# A nanobody against a MarR-type helical surface

How does a binder grip a helix whose exposed face mixes greasy and polar side chains? It must cover the nonpolar patches without stranding polar groups away from water. That is the problem for our nanobody, whose target is an HTH MarR-type domain-containing protein from Paracoccaceae.

Target: MNDFELTEDQVLDLRRSFMRIVRIFMISERRFPVAGRNARYSPHDFHTLGYLAEHKAARAGEIGRFLEIAPTTMTGVIDRMEAADLIERQPDEADARATRLTLTETGWAMHASILNQDILNVSAMLGALEPDEQEVFNEMITRIANRIESLL

Starting nanobody: QVQLVESGGGLAQAGGSLRLSCAASGRTISDFVMAWFRQPPGKEREFVAAGFPIGGTAYYADSVKGRFTISRDNAKNTVYLQMNSLKPEDTAVYYCAAFDPDLDSSSPPKAYWGQGTQVTVSS

Numbering runs sequentially along each chain, not by an antibody scheme. All structures and outcomes here are computed, and none is measured. Each step mutates the current lead, the best nanobody so far, and is judged against it.

## CDR2 and the target helix

Step 1 is Y59G, and the modelled interface deteriorates. Tyr59 in CDR2 rests against the target's Leu115; with glycine, the model cannot place the nanobody reliably. Losing the ring's cover and loosening the backbone could both contribute.

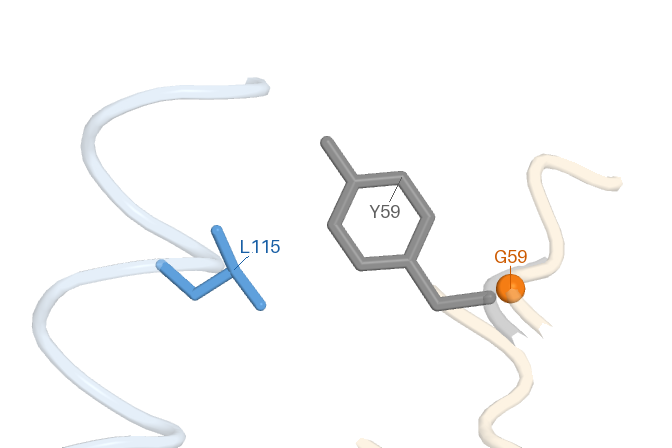
Y59G beside target Leu115, with old side chains gray, new ones orange and target residues blue. In every panel, a dashed line is a polar contact in that particular model; some don't hold up in repeat predictions, and the text doesn't count them.

Step 2 pairs T57A with D104T and is predicted to be tolerated, without a gain, so the lead stays. Alanine touches the target's Ile119 as threonine does, suggesting the hydroxyl is dispensable. In CDR3, Asp104 only grazes target Pro33, and its replacement finds no lasting partner.

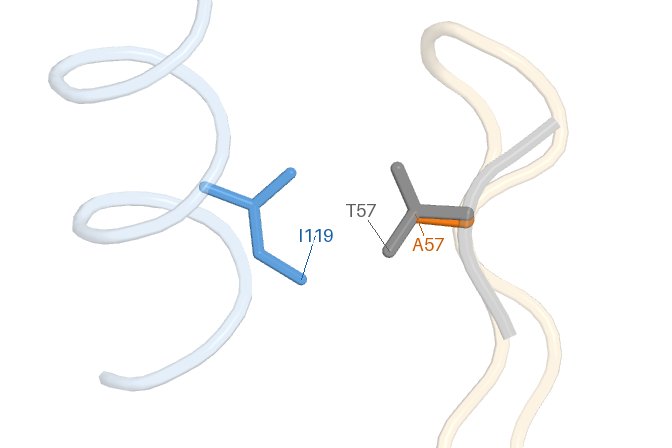
T57A beside target Ile119.

Step 3 combines F52Y, Y59F, F99L and S105Q, and the variant is far less likely to bind, by the model. In the lead, Phe52 covers target Leu115, Asn116 and Ile119, while Phe99 covers target Trp108, Ala109 and Ala112. Even these conservative-looking swaps leave the pose uncertain, though we cannot blame any single one.

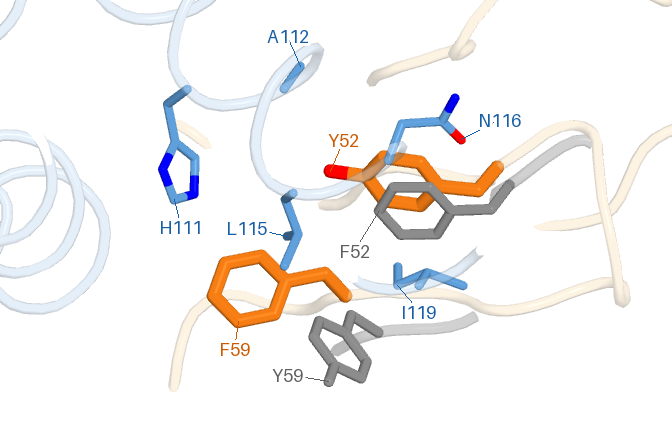
F52Y and Y59F with target His111, Ala112, Leu115, Asn116 and Ile119.

## Along the helix with CDR1 and CDR3

Step 4, F99N alone, is predicted to be severely damaging. No dependable pose remains. A small polar amide is presumably a poor substitute for a CDR3 ring lying against the target's Trp108 and neighbouring alanines.

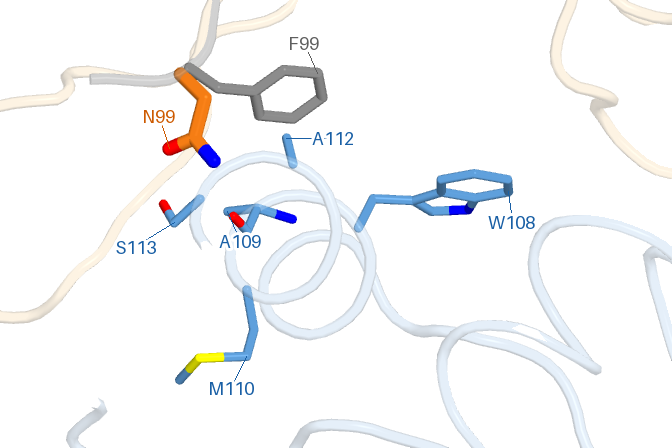
F99N, overlaid on the earlier pose, with target Trp108, Ala109, Met110, Ala112 and Ser113.

With V33A and S105E in step 5, predicted affinity is much lower. Val33 in CDR1 sits against target Ala112 and Asn116, whereas Ser105 just brushes target Pro33. The model loses the docking, perhaps because alanine leaves a gap, although the added charge may also matter.

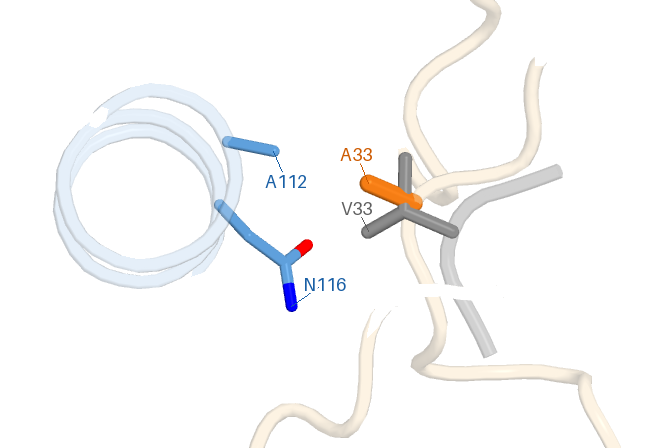
V33A beside target Ala112 and Asn116.

Step 6 brings I54W, P101Y, P109F and K110Y, and the result is far inferior by the score. In the lead, Ile54 meets target Leu120, Pro101 meets target Asn116, and Pro109 lies on target Ala109, Met110 and Ser113. The variant has no clear binding mode; the aromatics may crowd the helix, and losing the prolines may relax CDR3.

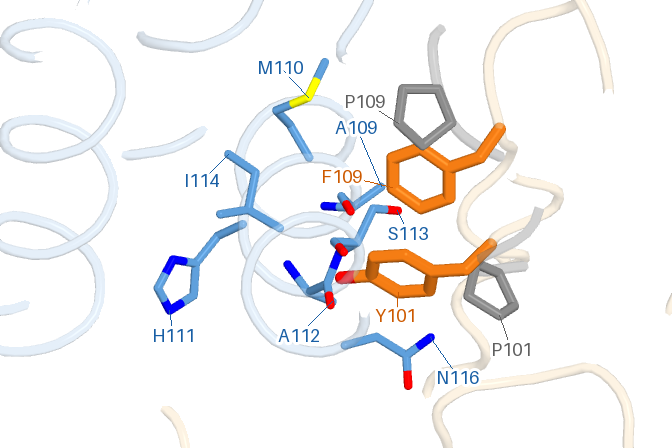
P109F and P101Y, overlaid on the earlier pose, with target Ala109 through Ile114 and Asn116.

In step 7, T57S, Y59D, S105L and P108G make binding less likely, by the model. Ser105 and Pro108 have only glancing contacts to lose, but Tyr59 trades its ring for a charge beside target Leu115. That mismatch is one possible reason the pose becomes unreliable.

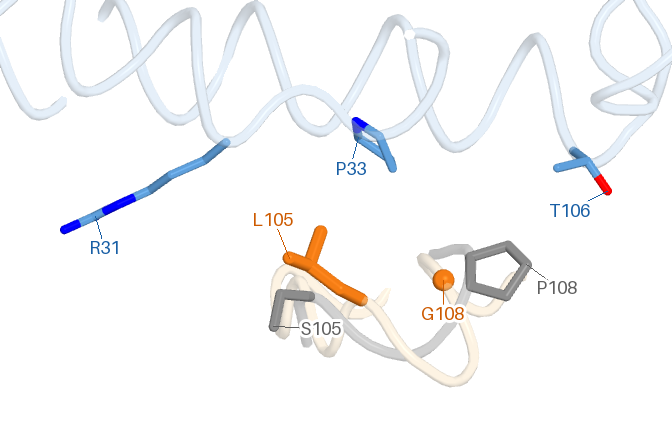
S105L and P108G near target Arg31, Pro33 and Thr106.

Step 8 introduces V33N, F99L, S105D and A111F, and the modelled interface deteriorates sharply. The nanobody's Val33 and Phe99 both bear on target Ala112. Making one polar and shrinking the other may undo that shared patch, but no trustworthy pose survives to show it.

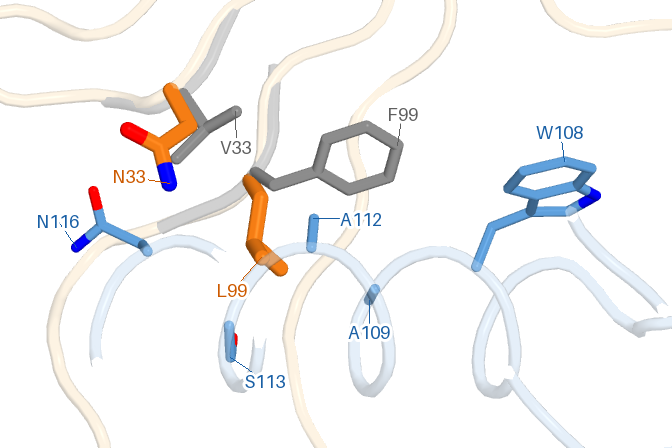
F99L and V33N, overlaid on the earlier pose, with target Trp108, Ala109, Ala112, Ser113 and Asn116.

For step 9, with V33F, F52M, F99M and S107L, predicted affinity is far lower. The docking is again unresolved. Every replacement for the helix-facing Val33, Phe52 and Phe99 is hydrophobic, which suggests that shape matters as well as greasiness.

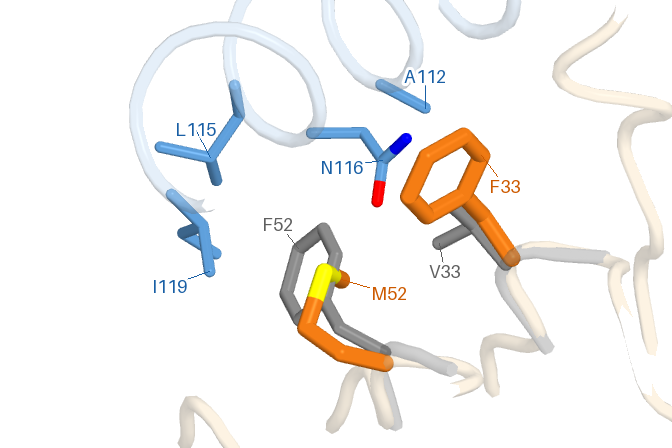
F52M and V33F, overlaid on the earlier pose, with target Ala112, Leu115, Asn116 and Ile119.

## The CDR2 turn and its surroundings

Step 10, G55P, is predicted to be advantageous and becomes the current lead. Neither glycine nor proline keeps steady contact with the target, so direct packing does not explain it. Proline may stiffen CDR2, whose Ile54 now reaches target Ile119 as well as Leu120.

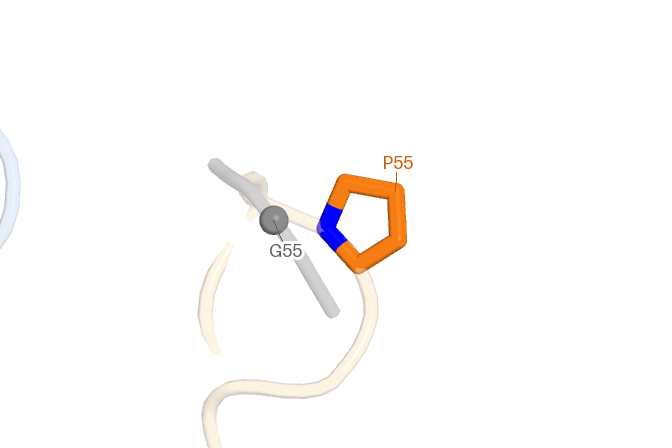
G55P, with no target residue close enough to draw.

Step 11 tries V33H, I54T, L103S and K110V, which prove far inferior by the score. Val33, Ile54 and Leu103, the last now against target Ser113, all give way to more polar residues. Lost nonpolar packing could explain why the model finds no convincing pose.

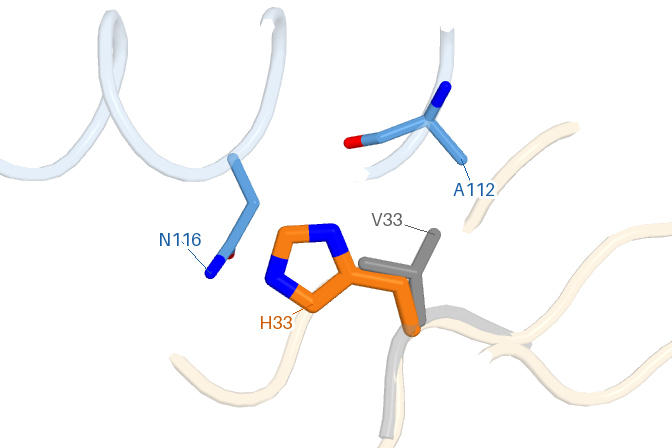
V33H, overlaid on the earlier pose, with target Ala112 and Asn116.

With T57I, D104S, S106G and A111S in step 12, the modelled interface improves, and all four are carried forward. Ile57 keeps the contact with target Ile119, offering it a greasier partner. Ser104 and Gly106 make no stable contact, and Ser111, like the alanine before it, skims target Glu105 and Ala109. The contacts single out no cause.

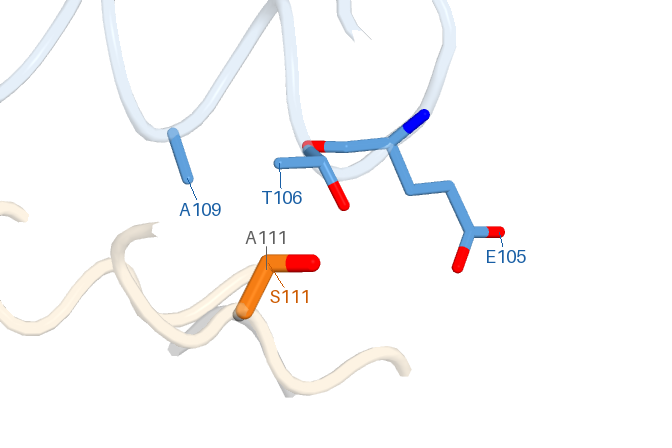
A111S near target Glu105, Thr106 and Ala109.

## CDR3 and the target loop

Step 13 comprises P101L, D102I, S104L and S111I, and is predicted to be heavily damaging. There is new packing: Ile102 on target Phe32, Pro33 and Ser113, and Ile111 on target Glu105 and Ala109. But position 101 loses its backbone hydrogen bond to target Ser113, Leu103 leaves that serine, and framework Glu44 loses its salt bridge to target Arg100. The added contacts apparently cannot repay those losses.

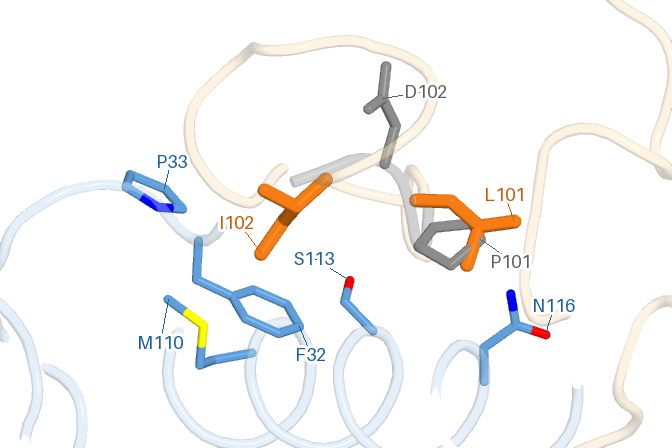
P101L and D102I with target Phe32, Pro33, Met110, Ser113 and Asn116.

Step 14, L103I with P108F, is superior by the score and gives a new lead. Where Pro108 only skirts target Thr106, phenylalanine nestles among target Pro33, Ala84, Leu86, Thr106 and Met110. Position 103 shifts from target Met110 and Ser113 to Arg31, Phe32 and Pro33. The nanobody's Pro109 picks up target Ser113, while Pro101 lets go of target Asn116. Filling a largely nonpolar pocket plausibly helps, but the two mutations share the credit.

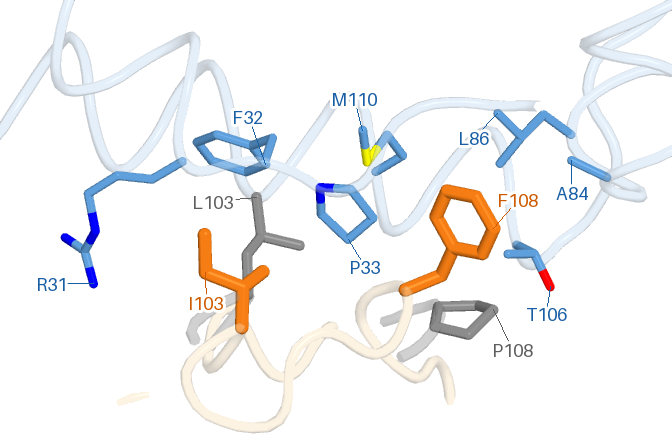
L103I and P108F with target Arg31, Phe32, Pro33, Ala84, Leu86, Thr106 and Met110.

## Across the interface

Step 15 is V33S alone, and the nanobody is much less likely to bind, by the model. Its placement becomes uncertain once valine no longer meets target Ala112 and Asn116. Since every variant altered here fares poorly, the spot seems to want a compact, branched, nonpolar side chain.

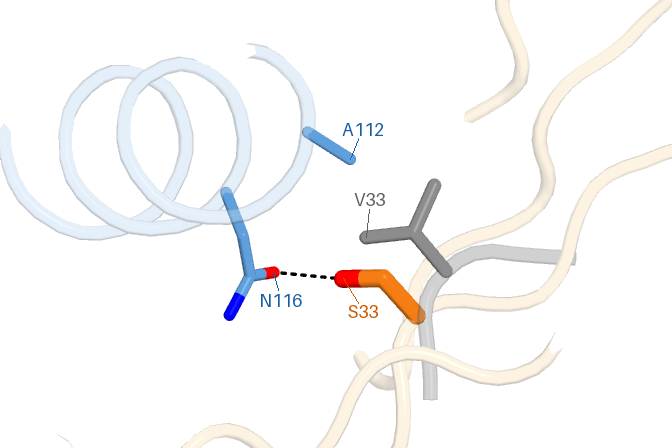
V33S beside target Ala112 and Asn116.

After S107F in step 16, predicted affinity is far lower. Serine and phenylalanine alike hardly reach target Pro33, so the contacts leave the drop unexplained. The ring may remain exposed or disturb CDR3.

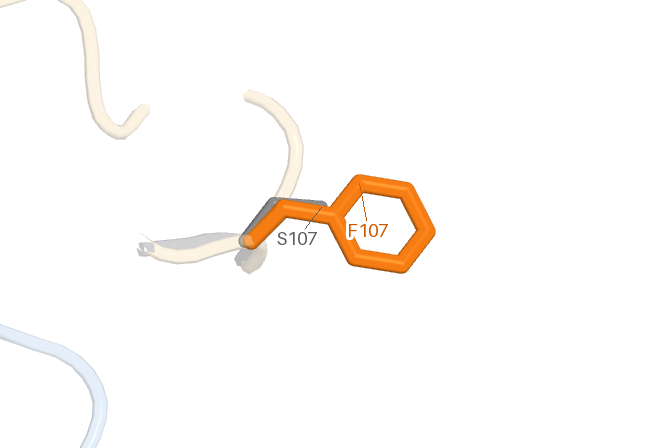
S107F, with no target residue near enough to draw.

Step 17 makes F52N, I57F, F108L and S111I, and the modelled interface deteriorates greatly. The nanobody gives up both the ring over target Leu115 and Ile119 and the ring beside target Leu86 and Met110. Either loss might account for the unsettled pose, as might the added bulk at 57 and 111.

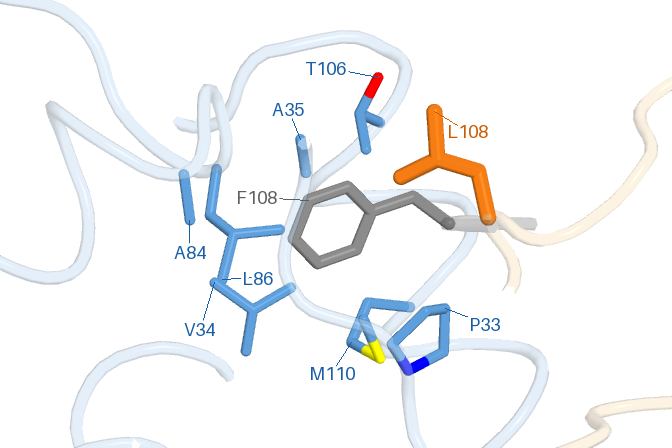
F108L with target Pro33, Val34, Ala35, Ala84, Leu86, Thr106 and Met110.

## What this target asks for

The best design is the lead from step 14, carrying G55P, T57I, L103I, D104S, S106G, P108F and A111S. It is far superior to the start by the score, and its modelled interface is confident.

Final nanobody: QVQLVESGGGLAQAGGSLRLSCAASGRTISDFVMAWFRQPPGKEREFVAAGFPIPGIAYYADSVKGRFTISRDNAKNTVYLQMNSLKPEDTAVYYCAAFDPDISSGSFPKSYWGQGTQVTVSS

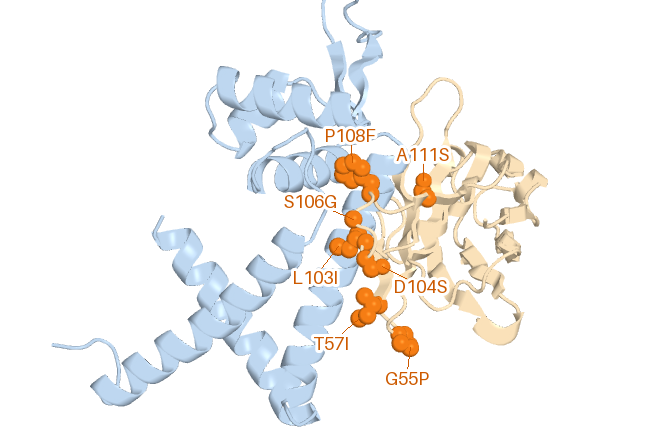
The final complex, with the target pale blue, the nanobody pale orange and side chains that differ from the start as orange spheres.

The predictions favor a closely fitted nonpolar face along the target helix. Keep the nanobody's Val33 against target Ala112 and Asn116, and its aromatic Phe99 against target Trp108; both are sensitive to a single polar substitution. Tyr59 also seems worth keeping, although its contact fades in the final model.

Grouped mutations give weaker support for Phe52, Ile54 and Ile57 over the target's Leu115, Ile119 and Leu120, and for Ile103 and Phe108 at the target's Pro33 loop and adjoining pocket. Prolines suit the nanobody at 55 and apparently at 101 and 109. In the framework, never mutated here, Phe37 and Phe47 cover target Trp108, while Glu44, Arg45 and Glu46 pair with target Arg100, Glu105 and Lys56, respectively.

The predictions disfavor polar replacements at the packed positions, a ring at nanobody position 107, and hydrophobic bulk that comes at the cost of existing hydrogen bonds and salt bridges.